Q: What surface does this nanobody cover on its target, a GLPGLI family protein from an uncultured Chryseobacterium?

Target: MKIVSAWFFIFIMLFIPAQNKAIMEVNYEIKMISDSLNRDKVNIYASTLLCNNVESVYSSREAQAFYKGNSKETIATSAGAIPKYPKSVGSVYKTKENVLVSLPVGKYIFTYEEPKLKWEILNEAKDIKGFKTRLVKTTTDTGDTYFAWFTNDITIPDGPFRFKGLSGLILEVYNKNKTIEIYATDIKKSAELIE

Starting nanobody: QVQLQQSGGGLVQAGGSLRLSCAASGRTDSIATMGWFRQAPGKEREFVGGILLLFDSTTYADSVRGRFTISRDDAKATVYLQMNSLKPEDTAVYYCATSDKMNRGRRPSEYDIWGQGTQVTVSS

Co-folded model of the target and the binder:
Amino acid sequence: MKIVSAWFFIFIMLFIPAQNKAIMEVNYEIKMISDSLNRDKVNIYASTLLCNNVESVYSSREAQAFYKGNSKETIATSAGAIPKYPKSVGSVYKTKENVLVSLPVGKYIFTYEEPKLKWEILNEAKDIKGFKTRLVKTTTDTGDTYFAWFTNDITIPDGPFRFKGLSGLILEVYNKNKTIEIYATDIKKSAELIE
Amino acid sequence: QVQLQQSGGGLVQAGGSLRLSCAASGRTDSIATMGWFRQAPGKEREFVGGILLLFDSTTYADSVRGRFTISRDDAKATVYLQMNSLKPEDTAVYYCATSDKMNRGRRPSEYDIWGQGTQVTVSS
């Protein structure tokens, strides 16, 4: 009984989950046309995906504006103070089972689940920076159509924002009228924690 | 910083085989991509094959596909180029190169750190 309890205690302490470490960092550039009558005015934003085979976090100040329309400097205030709940604001998390969005609303941070996307594989292929990619399409629950190019050269089923759930990494996403375009600019190894 | 040490070149008859080695030292955990290039006399450096190390995902130039194979030994931080069914046209100085980015680039400019080069000569 005493030997079993000591062995059991050591076993628990040795399982710090390695699965919350990233293996890859993907940087994305987001091009947005905010005025449909003036398509010459393009806003450019940057975002980062930290991922492994199971989990990920996707974040930027611009991603918060993309989902909510409100942008605050709340991420900077959390650097010196530890919030009790989500560690970063305006983030998209993939867990094993869910895609979760954390958003600020007033003084609170709310987390909600995004519906899973259903992807239709189209019969088009191209090379993107030497990666072999295939074209896919989805229509969201709000009726918006998005297209993506994904690669099986990188077998992590992930991508920017909620655009996830393919057999490989999404390198490009755009909506039907191309007022939103997202593309990977840089892909490297990582060992950072997914928080 | 990463340094690359090449070995395994030499003279071989047409139809023969040779294995090149590229041993990395220094901060080898930062290496995401390894590429093999070659340069024949009077020609520009050309892509031979590459590997995304994290995913063990390889690609090859059409001229060597099916004859050359990239493999690795992680314990030795070494990548190999196995060259089979060699032809006189394969005669060149072979270079390994690395990048800290995951890329499928086939241009020398997409690689940052280079090995010293290894001569391979295939006689008819």

A: It covers strands and neighbouring loops, where the target's hydrophobic M24, F131, I154 and I156 lie among its charged D153, D186, K188 and K189. Numbering runs sequentially along each chain, without an antibody scheme. All structures and outcomes here are computed predictions about the interface, not measurements.

Q: The first mutant is D29->S/S57->P. What do those binder residues touch?

A: D29, in CDR1, makes a backbone hydrogen bond to target K189, and S57, in CDR2, grazes target D153. Predicted affinity falls sharply from the start. No reliable binding arrangement emerges, so contacts cannot explain why, though proline may strain CDR2.

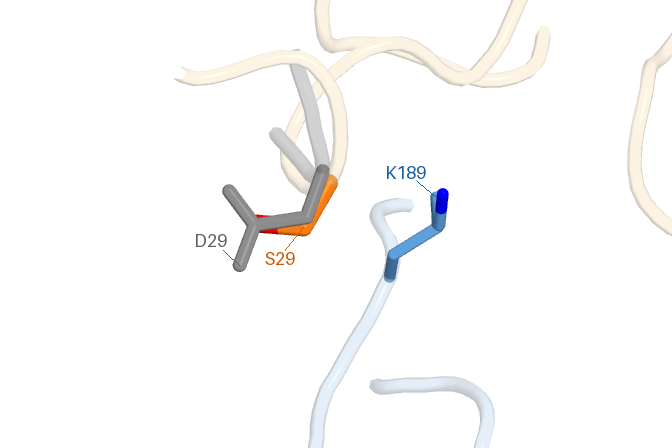
D29->S is shown beside target K189, with the old side chain gray, the new one orange and target residues blue. These views use one predicted model apiece and draw its polar contacts as dashes; the description keeps to bonds found in a majority of the models.

Q: What about L52->N/F55->L, both in CDR2?

A: L52 skims target F131, D153 and I154, while F55 rests against target M24, I154 and I156. This mutant is predicted to bind much more weakly. Its placement is uncertain, but both changes remove hydrophobic surface, which this patch may need.

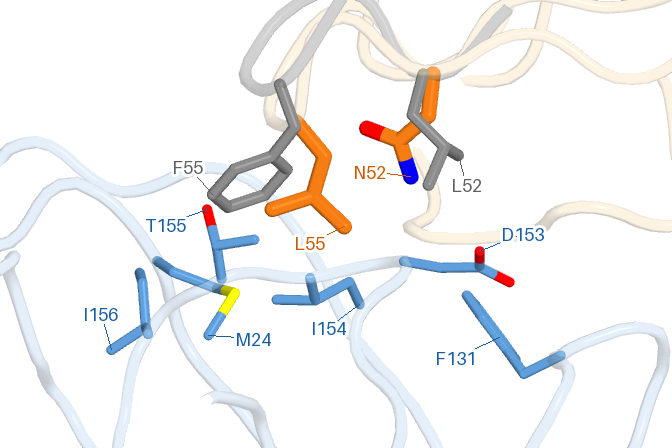
L52->N/F55->L is overlaid on the earlier pose, near target M24, F131, I154 and I156.

Q: And K101->Y/M102->I, in CDR3?

A: K101 forms a salt bridge with target D186. M102 contacts target M24, I187 and K189, with a backbone-to-backbone hydrogen bond to I187. Predicted affinity rises, making this the best design so far. Y101 lies against target D186 and K188. I102 keeps M24, I187 and the hydrogen bond, adding I154 and K188 while leaving K189. Binder L54 shifts from target I23 to K189. Better packing plausibly outweighs the lost salt bridge, though neither change can be credited alone.

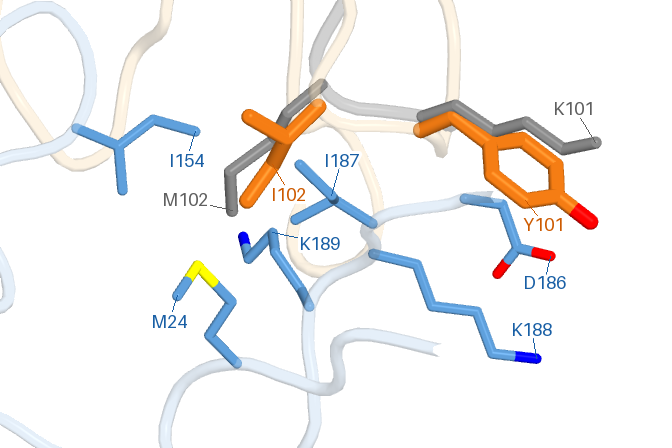
K101->Y/M102->I is shown with target M24, I154 and D186 through K189.

Q: With those carried forward, how does L54->M/F55->N fare?

A: L54 leans on target K189, and F55 covers the hydrophobic patch. The pair is computed to be strongly unfavorable. M54 moves to target I154, while N55 hydrogen-bonds to the backbone of target D153 and abandons the patch. One polar bond seems a poor substitute for a buried ring.

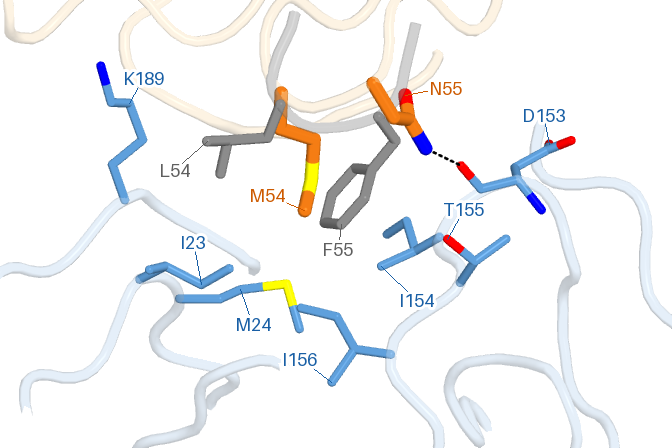
L54->M/F55->N is shown with target M24, D153, I154, I156 and K189.

Q: What happens with I31->Y/L52->M?

A: I31, in CDR1, makes a backbone hydrogen bond to target K189, and L52 now sits against target D153. The mutant is predicted to bind more weakly than the best design so far. M52 adds target F131, but Y31 loses the hydrogen bond, perhaps because its bulk displaces the loop.

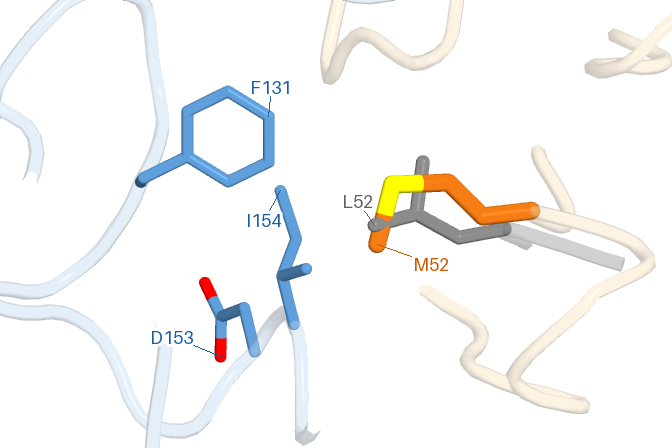
L52->M is shown with target F131, D153 and I154.

Q: How about L52->N/Y101->N?

A: L52 meets target D153, and Y101 spans target D186 and K188. Predicted affinity falls steeply. No dependable pose is found, so it is only an inference that small polar side chains cannot replace this packing.

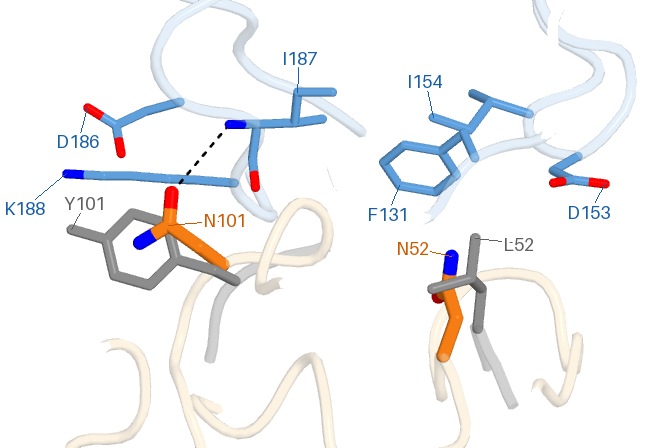
L52->N/Y101->N is shown with target F131, D153, D186 and K188.

Q: And L54->I/Y101->A?

A: L54 contacts target K189, while Y101 covers target D186 and K188. Together the changes are computed to be unfavorable. I54 retains K189, which binder I102 also reaches, but A101 merely brushes target I187. The missing ring is the likelier cost.

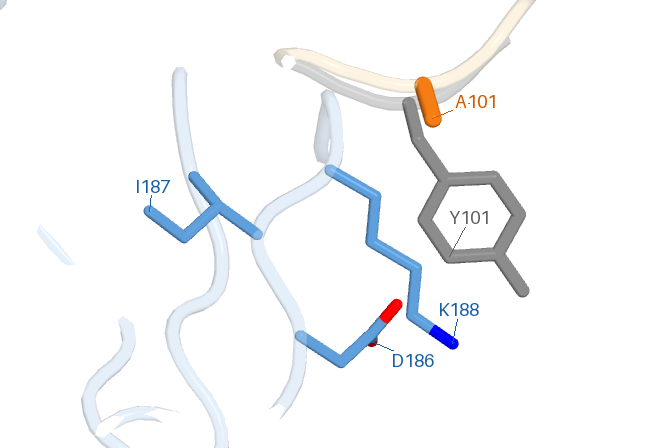
Y101->A is shown with target D186, I187 and K188.

Q: What about N103->T/R104->F, in CDR3?

A: N103 only grazes target F131. R104 lies along target G130 and F131 and forms a salt bridge with target D153. This mutant is predicted to bind more tightly and becomes the best design so far. T103 remains peripheral, while F104 fits against all three target residues. The ring may suit this loop surface better than a flexible, charged chain, although T103 could also contribute.

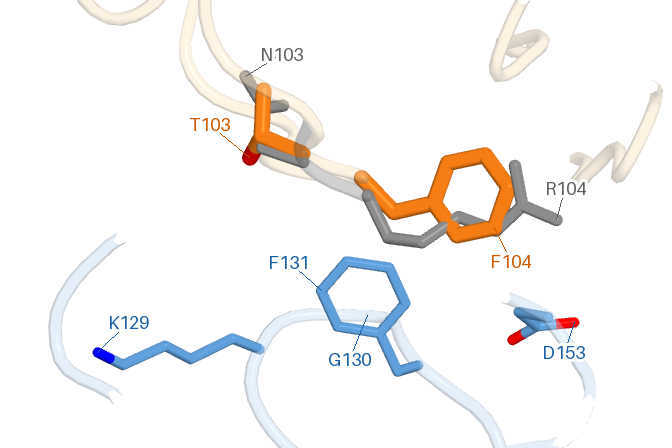
N103->T/R104->F is shown with target K129, G130, F131 and D153.

Q: Keeping those too, what does S30->N/L54->N do?

A: S30, in CDR1, has marginal contact with target K189, while L54 rests against it. Predicted affinity falls a long way. Both asparagines hardly reach K189, the binder shifts, and its F55 loses target M24. Leucine may brace CDR2 against the lysine's hydrocarbon stem.

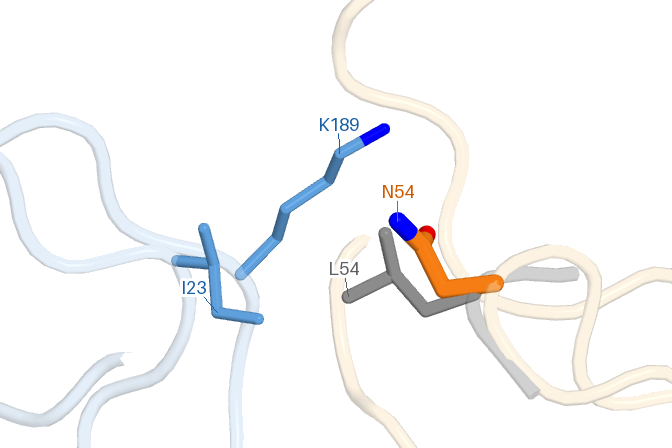
L54->N is shown with target I23 and K189.

Q: And L52->A/F104->N?

A: Both old residues touch target D153, and F104 also covers target G130 and F131. The result is computed to be highly unfavorable. A52 has no consistent contact. N104 keeps G130 and F131 and gains a backbone hydrogen bond with target K129, but leaves D153. Binder L54 loses target K189, S57 its hydrogen bond to target D153, and I102 target I154. Shrinking both side chains apparently loosens the wider interface.

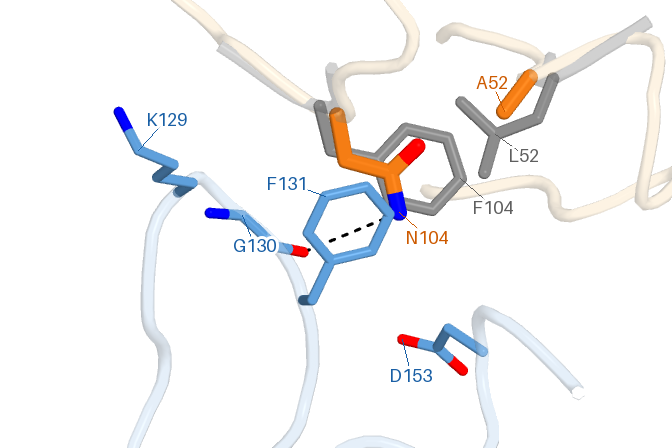
L52->A/F104->N is shown with target K129, G130, F131 and D153, with the old binder overlaid on the new pose.

Q: How does A32->V/Y101->F compare?

A: A32, in CDR1, sits against target K189, and Y101 against target D186 and K188. The mutant is predicted to bind far more weakly. Both replacements keep those contacts, but binder I31 loses its hydrogen bond to K189, and L54 its contact there. Valine may crowd this corner, though the missing tyrosine hydroxyl could also matter.

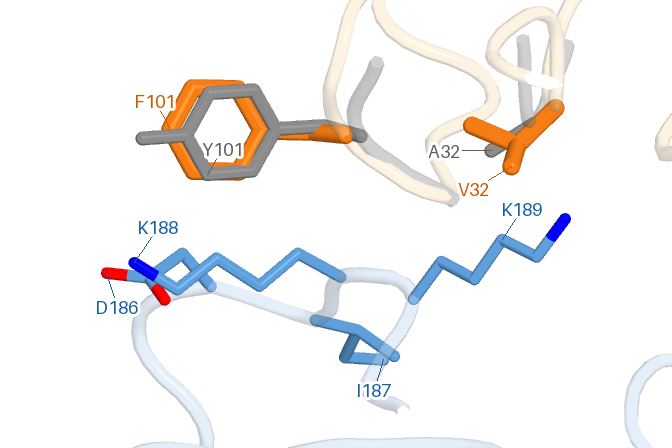
A32->V/Y101->F is shown with target D186 through K189.

Q: What about S57->I/F104->L?

A: S57 now touches target D153 and hydrogen-bonds to its backbone, while F104 spans target G130, F131 and D153. There is a large fall in predicted affinity. I57 still touches D153 but lacks the hydrogen bond, and L104 reaches only G130 and F131. Hydrophobicity alone seems insufficient around this aspartate.

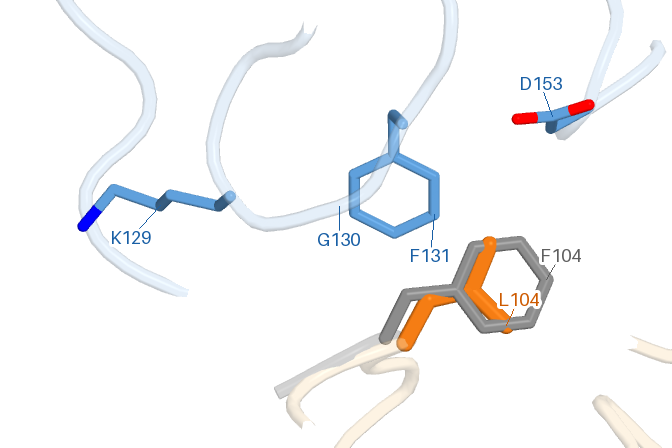
F104->L is shown with target K129, G130, F131 and D153.

Q: And S30->D/I102->W?

A: S30 skims target K189. I102 contacts target M24, I154, I187 and K188, with its backbone bonded to I187. The combination is computed to be unfavorable. D30 stays marginal, and W102 trades I154 for K189. Binder D100 gains a backbone hydrogen bond with K189 and Y101 reaches I187, but L54 loses K189. Tryptophan may be too bulky to nestle beside I154.

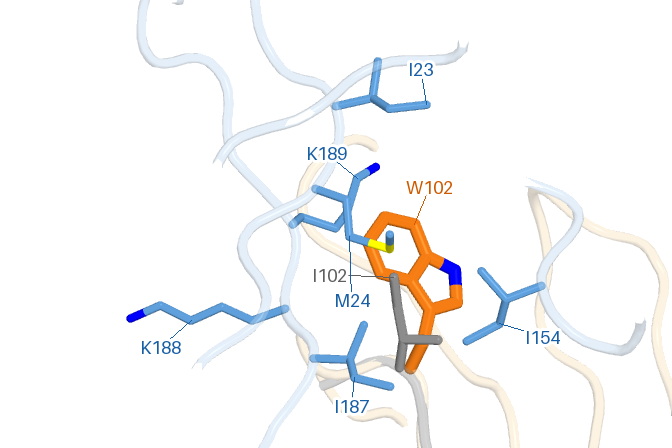
I102->W is shown with target M24, I154, I187, K188 and K189.

Q: What happens with D29->P/F55->L?

A: D29 makes its backbone hydrogen bond to target K189, and F55 covers target M24, I154 and I156. Predicted affinity falls greatly, and the pose is too uncertain to read. Proline could distort CDR1, or leucine could underfill the patch.

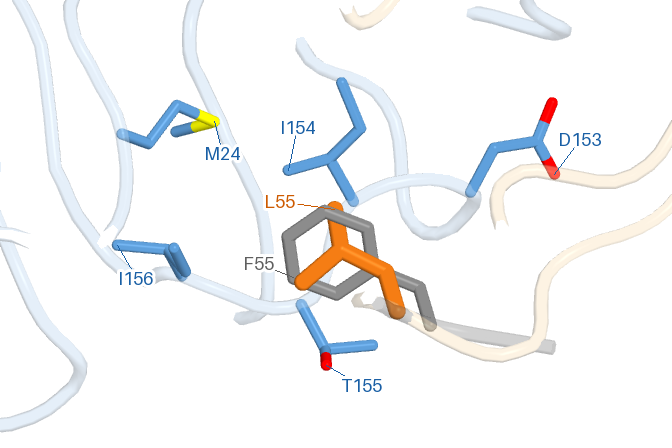
F55->L is shown with target M24 and D153 through I156.

Q: And I31->E/F104->N?

A: I31 bonds through its backbone to target K189, and F104 lies across target G130, F131 and D153. This mutant is predicted to bind more weakly. E31 preserves the bond. N104 still touches G130 and F131, and hydrogen-bonds to D153 and the G130 backbone. Those bonds may not repay the lost ring, though E31 could share the cost.

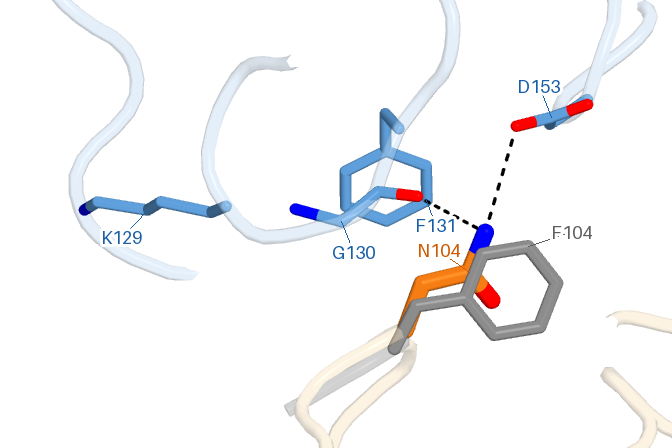
F104->N is shown with target K129, G130, F131 and D153.

Q: Which design is best overall?

A: The one carrying K101->Y/M102->I/N103->T/R104->F. It is predicted to bind far more tightly than the start, with a confidently modelled interface.

Final nanobody: QVQLQQSGGGLVQAGGSLRLSCAASGRTDSIATMGWFRQAPGKEREFVGGILLLFDSTTYADSVRGRFTISRDDAKATVYLQMNSLKPEDTAVYYCATSDYITFGRRPSEYDIWGQGTQVTVSS

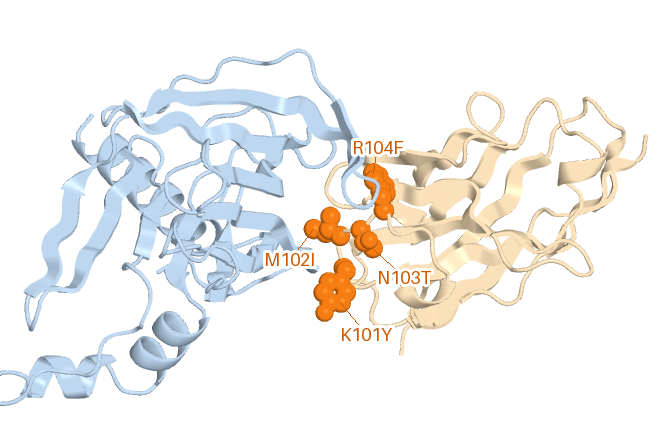
The final complex shows the target in pale blue and the binder in pale orange, with changed side chains as orange spheres.

Q: What does this target want from a binder?

A: The predictions favor close packing, even at the expense of salt bridges. In CDR3, that means tyrosine at 101 against target D186 and K188, isoleucine at 102 reaching target M24 and I154 with its backbone bonded to I187, and phenylalanine at 104 over target G130, F131 and D153.

In CDR2, they favor an aromatic F55 on the hydrophobic patch, leucines at 52 and 54, and S57 bonded to the backbone of target D153. In CDR1, they favor a small A32 and the backbone bonds from 29 and 31 to target K189.

They disfavor small or polar replacements at the packing positions, extra bulk at 31, 32 or 102, and proline at 29 or 57. Because every mutant pairs two changes, each single-position preference remains an inference.